Learning what a toxin surface wants from a nanobody

The target is a YafQ-family toxin from a Synergistaceae bacterium, the toxin half of a type II toxin-antitoxin pair. Toxins of this family typically cut messenger RNA.

Target sequence: MRSVRQTRQTAAFKRDFKREIKRASRHILKERLWGVVAALTMGSPLDPSYRDHPLGGNWRGHRECHIAPDLLLLYYLSEDALTLVRLGSHAELFGL

The site in question combines helix and strand. The helices offer Phe13, Lys14, Phe17, Ile21, Leu29, Lys30, Glu31, Trp34, Val37, Ala38 and Thr41, among others; the strands offer Gln6, Thr7 and Gln9, with Val4 and Arg5 in a loop beside them. It is a greasy, aromatic surface with polar edges and several positive charges.

The binder is a nanobody, a single antibody domain that usually grips its target with three variable loops, CDR1 to CDR3, held on a framework.

Starting binder sequence: EVQLVESGGGLVQAGGSLRLSCVASGITISTDILAWYRQPPGNERDWVATIYDKYPFYADSVKGRFTVSRDNAKNTLYLQMNSLEPEDTATYYCWDLNNAIWGQGTLVTVSS

Folding the sequences together gives this model.
Amino acid sequence: MRSVRQTRQTAAFKRDFKREIKRASRHILKERLWGVVAALTMGSPLDPSYRDHPLGGNWRGHRECHIAPDLLLLYYLSEDALTLVRLGSHAELFGL
Amino acid sequence: EVQLVESGGGLVQAGGSLRLSCVASGITISTDILAWYRQPPGNERDWVATIYDKYPFYADSVKGRFTVSRDNAKNTLYLQMNSLEPEDTATYYCWDLNNAIWGQGTLVTVSS
């Protein structure tokens, strides 16, 4: 029928999402978060505006895309699954 | 067998209301990310609404008119559609993102 990936979440993502939904950027979540999730689960290419790219170091094998200027989605993509790993600012996800 | 079955579509006059149901069997959807999409005639599927936990999200074109909700006891996702417009004419699909399953759709036709 379709090459559709299952969507999974980490415990950290669930906590991150609850934090972000309380902030003033809620409309960005509806448009850009669910847009990237839909595209990845359907196997469609991401819009260039997401600035999607691979991560290195401790996050090797993971990817990041930009939901907003300082709101990042970290995710892991396999043949069968999209795993939502983290959602937050650069400082929150990588430390400062 | 795991499936989602949409129902509640039909012909309605502009300004009217419909309530769509999406009944899940073979899976429990109480903690899943669930969405409604629609495919207007001759067009691609468009996002309508998503429910994540207790938090609903809507496309701008339906905000204020549509309400997505979940009844865990009935294992059912709903879409309440009010103030319908001819532009809402489409086949409506429910989607369980966790299980990667779509329903077969229910047709909504809004006449002027």

Every structure and every verdict on binding here is computed, not measured. Each variant is compared with the incumbent, the best design so far. Try to answer each question before reading on.

Should Y55F+N98L be considered a gain-of-binding variant? In the incumbent, the binder's Tyr55 (CDR2) packs against the target's Ile21, while Asn98 (CDR3) only grazes Gln6 and Thr7. No, predicted binding gets worse, and the incumbent stays. Phe55 now reaches Phe17 as well as Ile21, and the backbone of Leu98 hydrogen-bonds to Gln6. These added contacts don't explain the loss.

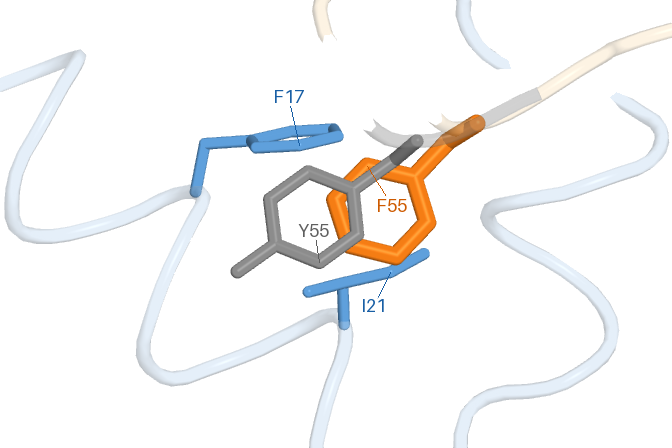
Y55F beside the target's Phe17 and Ile21, with the old side chain gray, the new one orange and target residues blue. The close-ups each come from a single predicted structure, whose polar contacts are dashed; the text follows the consensus of the predictions, so the two can differ.

Is binding lost with I33F+Y52M? Binder Ile33 (CDR1) packs on the target's Trp34. Tyr52 (CDR2) packs on Gln9, Phe13, Phe17 and Trp34, and hydrogen-bonds to Gln9. Yes, predicted binding declines, and by a lot; the incumbent stays. Phe33 adds contact with Gln9, but Met52 keeps only Phe17 and Trp34. Methionine has no hydroxyl to replace the lost hydrogen bond, which probably hurts.

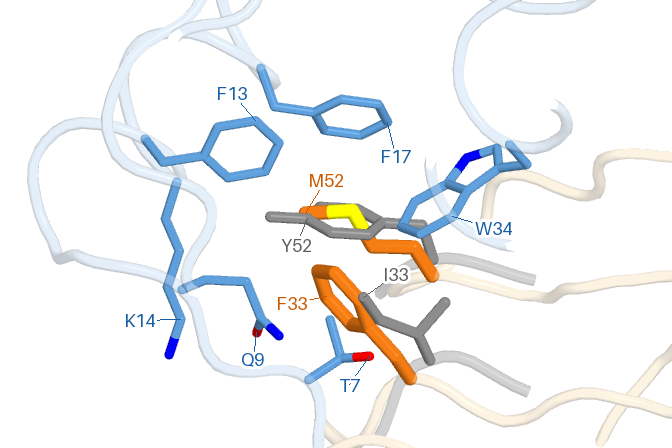
I33F and Y52M near the target's Gln9, Phe13, Phe17 and Trp34.

Sort Y52S+L97S into one of three bins: stronger binder, weaker binder, or no change. Tyr52 has the contacts just described; Leu97 (CDR3) pairs backbone to backbone with the target's Thr7. Weaker binder, by a large predicted margin, so the incumbent stays. The whole pose shifts. Ser52 touches only Trp34, while Ser97 keeps the backbone pairing. Serine is likely too small to cover the surface that tyrosine covers.

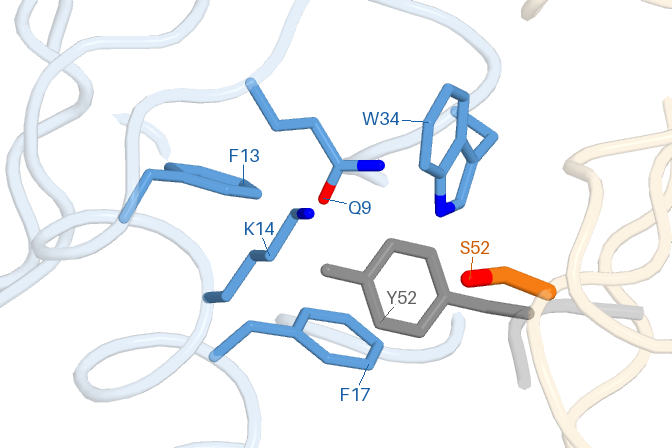
Y52S near the target's Gln9, Phe13, Phe17 and Trp34.

Can you tell whether predicted binding improves or worsens with Y52F+L97H? This pair starts from the same two binder residues, Tyr52 and Leu97. It worsens, most likely, though not drastically, and the incumbent stays. The pose shifts again. Phe52 still packs on Gln9, Phe17 and Trp34 but loses Phe13 and the hydrogen bond. His97 keeps the backbone pairing and adds a hydrogen bond to Thr7. The missing hydroxyl at 52 may matter, though neither replacement is tested alone.

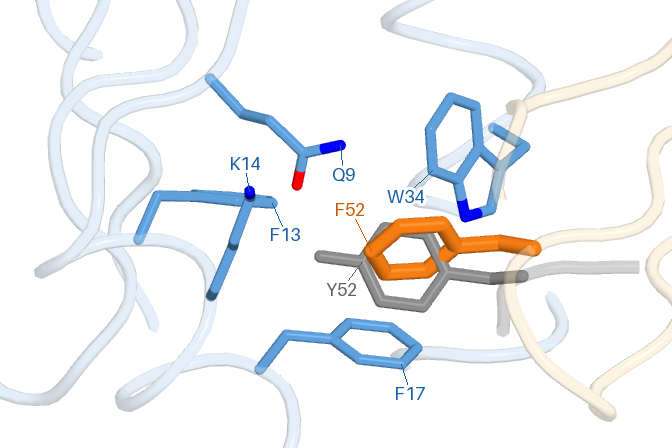
Y52F near the target's Gln9, Phe13, Phe17 and Trp34.

Should F57L+N99S be considered a gain-of-binding variant? Binder Phe57 (CDR2) packs on the target's Phe17, Ile21, Lys30 and Trp34; Asn99 (CDR3) lies at the edge, just reaching Gln6. No, predicted binding drops sharply, and the incumbent stays. The model no longer settles on a reliable placement, so there are no new contacts to read. Losing an aromatic ring from an aromatic patch is a plausible cause.

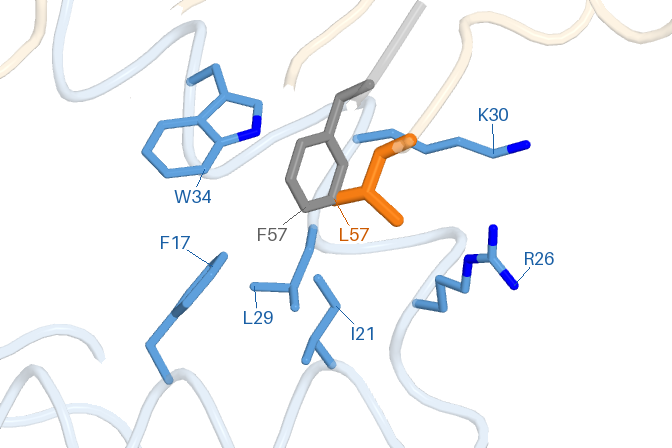
F57L near the target's Phe17, Ile21, Lys30 and Trp34.

Is binding lost with Y52I+N99G? Tyr52 brings its hydrogen bond to Gln9 and its broad packing; Asn99 again contributes little. Yes, a large decline is predicted, and the incumbent stays. Here too the placement is unreliable, so contacts can't settle the cause. Isoleucine is greasy, but it has neither the ring nor the hydroxyl of tyrosine.

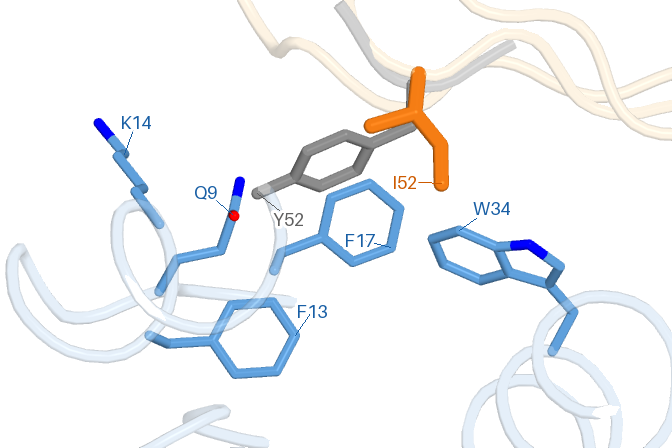
Y52I laid onto the earlier design's pose, near the target's Gln9, Phe13, Phe17 and Trp34.

Sort T31N+K54E: stronger binder, weaker binder, or no change? Neither Thr31 (CDR1) nor Lys54 (CDR2) holds a steady contact with the target. Stronger binder, the model predicts, and both replacements are carried forward into a new incumbent. Asn31 and Glu54 don't touch the target steadily either, so contacts leave the gain unexplained. One possibility is charge: Glu54 swaps a positive charge for a negative one opposite a site with several lysines and arginines.

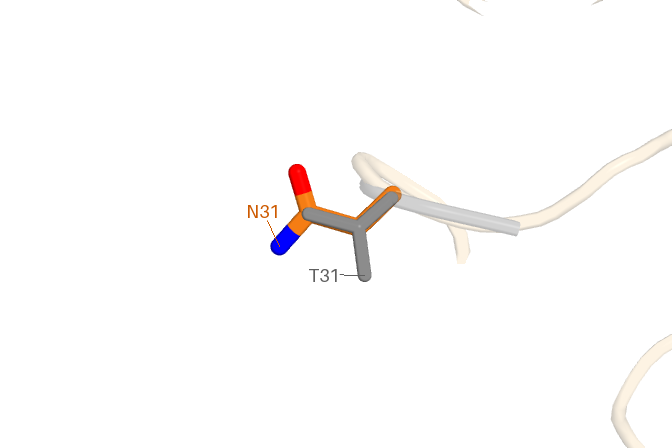
T31N, with no target residue close enough to be drawn.

Does predicted binding rise or fall with Y52I+L97F? In the new incumbent, Tyr52 still packs on Gln9, Phe13, Phe17 and Trp34 with its hydrogen bond to Gln9, and Leu97 still pairs with Thr7 through its backbone. It falls a long way, and the incumbent stays. Ile52 keeps Phe17 and Trp34 only. Phe97 keeps its pairing and adds packing on Val37 and Ala38, which evidently doesn't make up the difference. The loss of polar contact at 52 is a likely contributor.

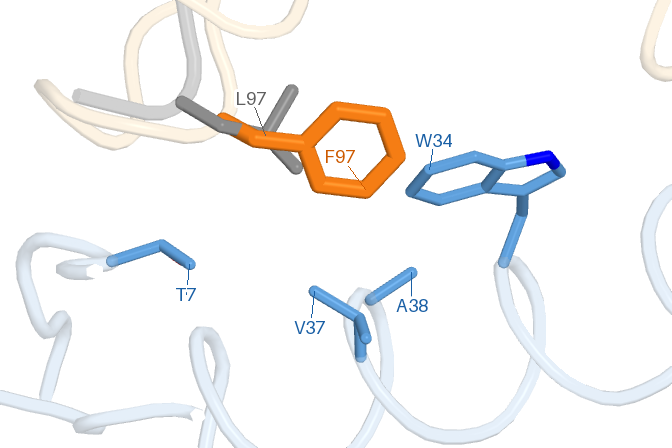
L97F near the target's Thr7, Trp34, Val37 and Ala38.

Is Y55F+L97F a gain-of-binding variant? Tyr55 packs on Ile21, and Leu97 has its backbone link to Thr7. No, predicted binding is worse, though not by a large step, and the incumbent stays. Phe55 touches Phe17 and Ile21; Phe97 keeps the pairing and packs on Thr7 and Thr41. Binder Trp95 (CDR3), however, loses Ala38 and Thr41, so the new ring may be displacing a neighbor's contacts.

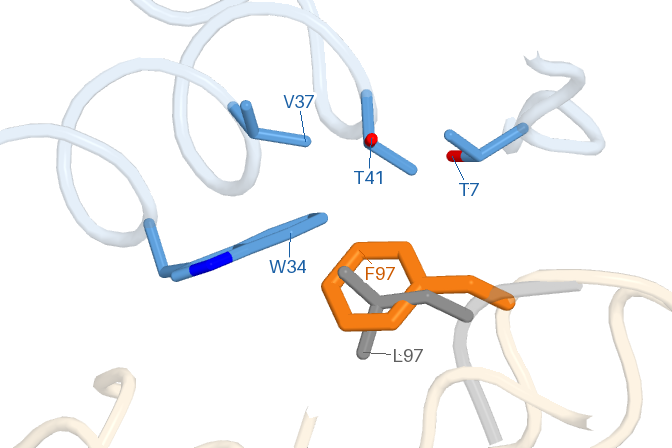
L97F near the target's Thr7, Trp34, Val37 and Thr41.

Is binding lost with I33L+F57W? Ile33 packs on Trp34; Phe57 packs on Phe17, Ile21, Lys30 and Trp34. Yes, predicted binding falls a long way, and the incumbent stays. Leu33 still packs on Trp34. Trp57 even gains hydrogen bonds to the backbone of Leu29 and Lys30, but gives up Ile21. The bulkier ring may fit this spot poorly, whatever bonds it makes.

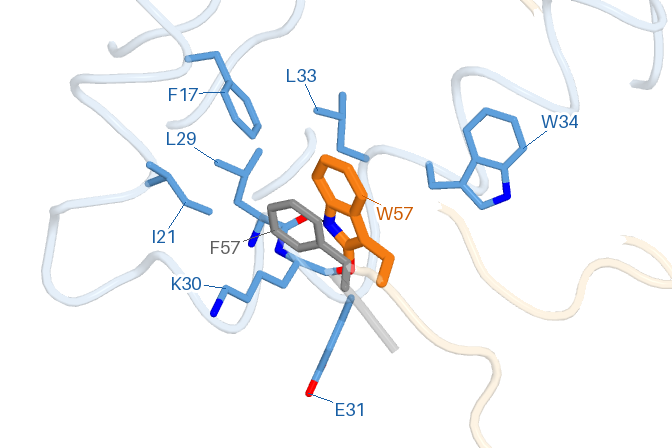
F57W near the target's Phe17, Ile21, Leu29, Lys30 and Trp34.

Which bin suits N98S+A100Q: stronger, weaker, or no change? Asn98 grazes Gln6 and Thr7, while Ala100 (CDR3) packs on Gln6. Weaker, with a large predicted loss; the incumbent stays. Ser98 has no steady contact, and Gln100 makes only marginal ones with Arg5, Gln6 and Thr7. A long polar side chain seems a poor substitute for a small one here.

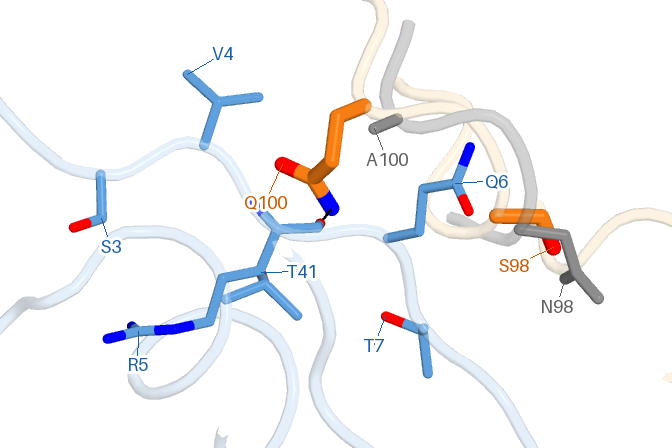
N98S and A100Q near the target's Arg5, Gln6 and Thr7.

Is Y55T+N98D predicted to strengthen binding or weaken it? Tyr55 packs on Ile21; Asn98 sits loosely by Gln6 and Thr7. Weaken it, and by a lot, so the incumbent stays. Thr55 has no steady contact with the target, while the backbone of Asp98 hydrogen-bonds to Gln6. Threonine is probably too small to reach the greasy patch that tyrosine covers.

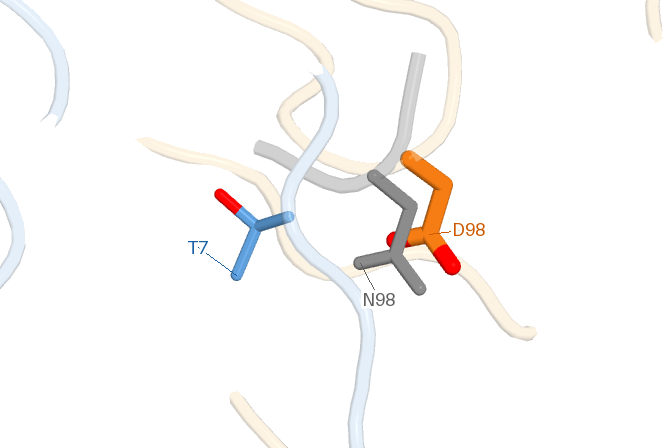
N98D near the target's Thr7.

Should I33V+F57W count as a gain of binding? Ile33 and Phe57 both pack on Trp34, with Phe57 also covering Phe17, Ile21 and Lys30. No, a large loss is predicted, and the incumbent stays. No dependable placement emerges, so contacts can't explain it. Excess bulk at 57 remains a reasonable suspicion, unproven because position 33 changes too.

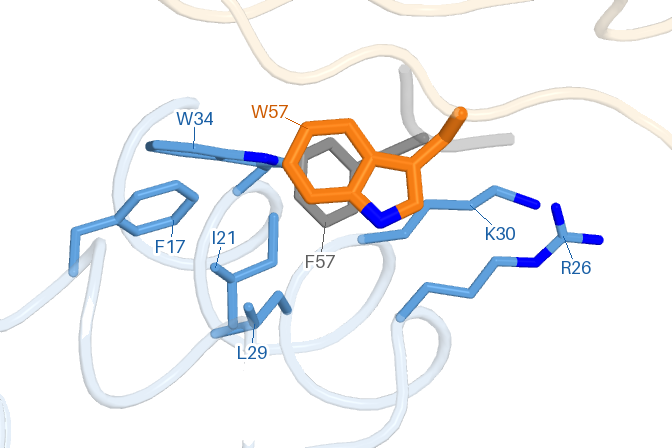
F57W near the target's Phe17, Ile21, Leu29, Lys30 and Trp34.

Is binding lost with N98Q+A100N? Asn98 makes slight contact with Gln6 and Thr7, and Ala100 packs on Gln6. Yes, predicted binding declines, though not drastically, and the incumbent stays. Gln98 still makes only slight contact, now extending to Gln9. Asn100 packs on both Arg5 and Gln6. On contacts alone this looks no poorer, so the decline goes unexplained.

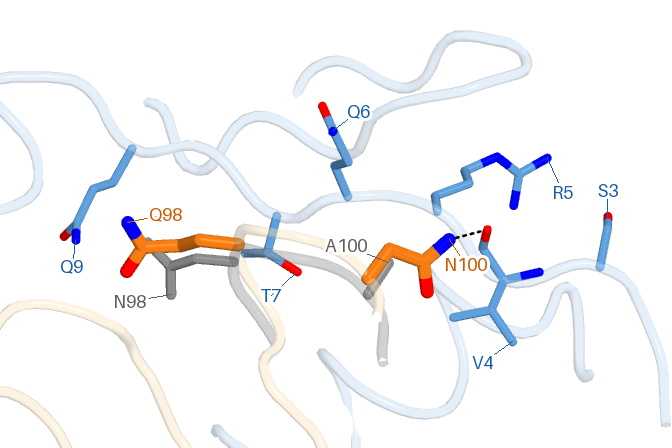
N98Q and A100N near the target's Arg5, Gln6, Thr7 and Gln9.

Stronger, weaker, or no change: where does L97Y+N99R belong? Leu97 offers its backbone pairing with Thr7, and Asn99 barely reaches Gln6. Stronger, by prediction, and both replacements join the incumbent. The pose shifts. Tyr97 keeps the pairing, packs on Thr7, Trp34 and Thr41, and hydrogen-bonds to Trp34. Arg99 has no steady contact. Tyrosine's mix of ring and hydroxyl probably suits this spot, though Arg99 arrives with it and isn't tested apart.

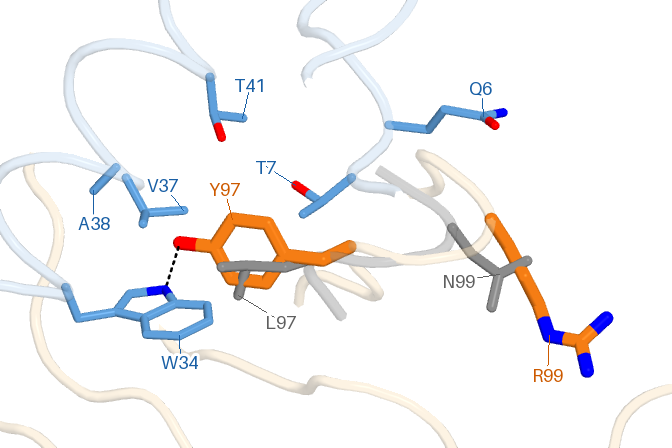
L97Y and N99R near the target's Gln6, Thr7, Trp34 and Thr41.

Which way does predicted binding move with W95S+A100F, up or down? Trp95 now packs on Val4 and Thr41, and Ala100 on Gln6. Sharply down, the model expects, and the incumbent stays. Ser95 has no steady contact, while Phe100 packs on Val4, Arg5 and Gln6. The hydrogen bonds from binder Thr50 (CDR2) and Tyr97 to Trp34 disappear as well. Serine is likely too small to replace what tryptophan covered.

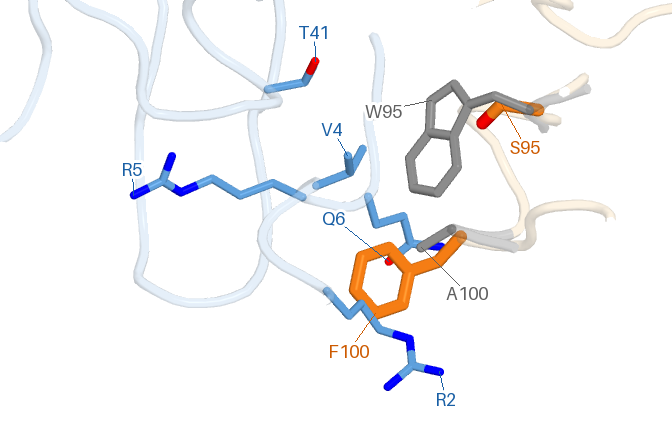
W95S and A100F near the target's Val4, Arg5, Gln6 and Thr41.

Is Y55K+Y97F a gain-of-binding variant? Tyr55 now packs on Phe17 and Ile21; Tyr97 has its backbone pairing, its packing and its hydrogen bond to Trp34. No, predicted binding falls steeply, and the incumbent stays. The placement becomes unreliable. A charged lysine suits a greasy patch poorly, and Phe97 lacks the hydroxyl; either could contribute.

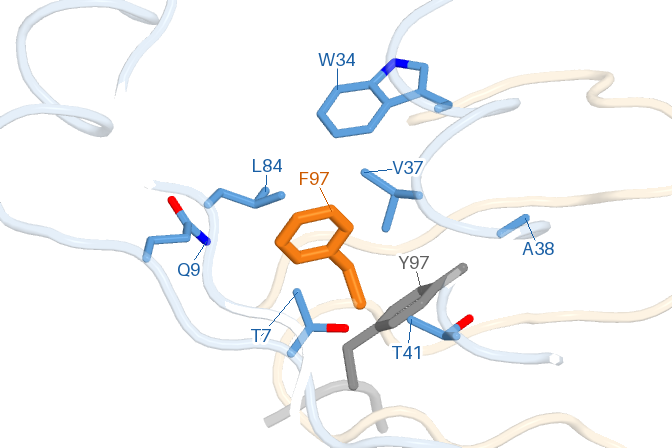
Y97F near the target's Thr7, Trp34, Val37, Ala38 and Thr41.

Is binding lost with E54Y+Y97W? Glu54 has no steady contact; Tyr97 holds Thr7, Trp34 and Thr41 as before. Yes, a large drop is predicted, and the incumbent stays. Tyr54 still touches nothing steadily. Trp97 keeps the backbone pairing and packs on Trp34, Val37 and Ala38, but loses Thr41 and the hydrogen bond to Trp34. That lost bond may count, as may the lost negative charge at 54.

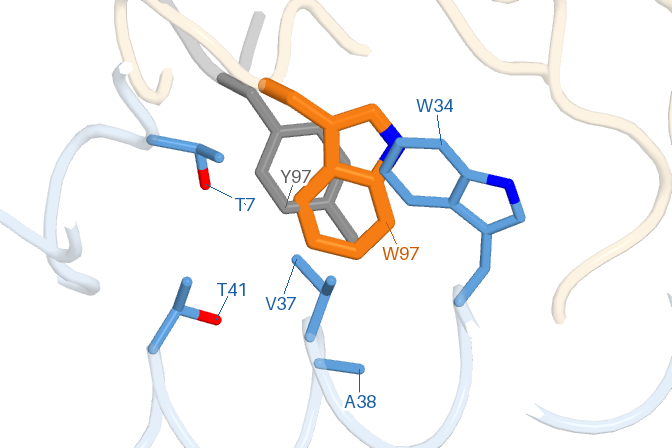
Y97W near the target's Thr7, Trp34, Val37, Ala38 and Thr41.

The overall best is therefore the incumbent carrying T31N+K54E+L97Y+N99R, predicted to bind far better than the starting design.

Final binder sequence: EVQLVESGGGLVQAGGSLRLSCVASGITISNDILAWYRQPPGNERDWVATIYDEYPFYADSVKGRFTVSRDNAKNTLYLQMNSLEPEDTATYYCWDYNRAIWGQGTLVTVSS

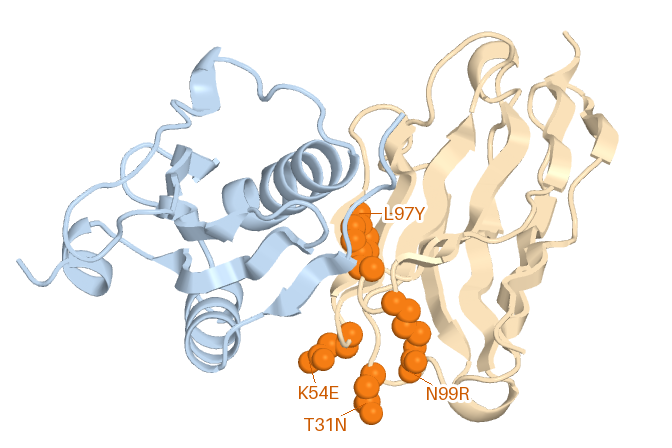
The whole final complex, target pale blue and binder pale orange, with the side chains that differ from the start as orange spheres.

What does this target want from a binder? Above all, the predictions favor a close fit around its Trp34, which binder residues Ile33, Trp47, Thr50, Tyr52, Phe57 and Tyr97 all touch.

At 52 and 97 they favor tyrosine, a ring that also hydrogen-bonds. Phe, Met, Ile and Ser at 52 all come with losses, as do Ser, His, Phe and Trp at 97, though always alongside a second change. At 57 they favor phenylalanine: smaller Leu and larger Trp both fare far worse in their pairs. Also judged only in pairs, they favor tyrosine at 55 over Phe, Thr or Lys; a large aromatic at 95 over serine; and small alanine at 100 over Gln, Asn or Phe. Position 33 suits a greasy side chain, but its variants never isolate it.

Away from direct contact, Asn31 with Glu54, and Arg99 with Tyr97, come as winning pairs whose shares are unknown. A negative charge at 54 is at least sensible near so many positive ones.

What to avoid: trading a ring for a small or charged side chain in the greasy patch, and counting contacts as proof. Several variants gain contacts and are still predicted to bind worse.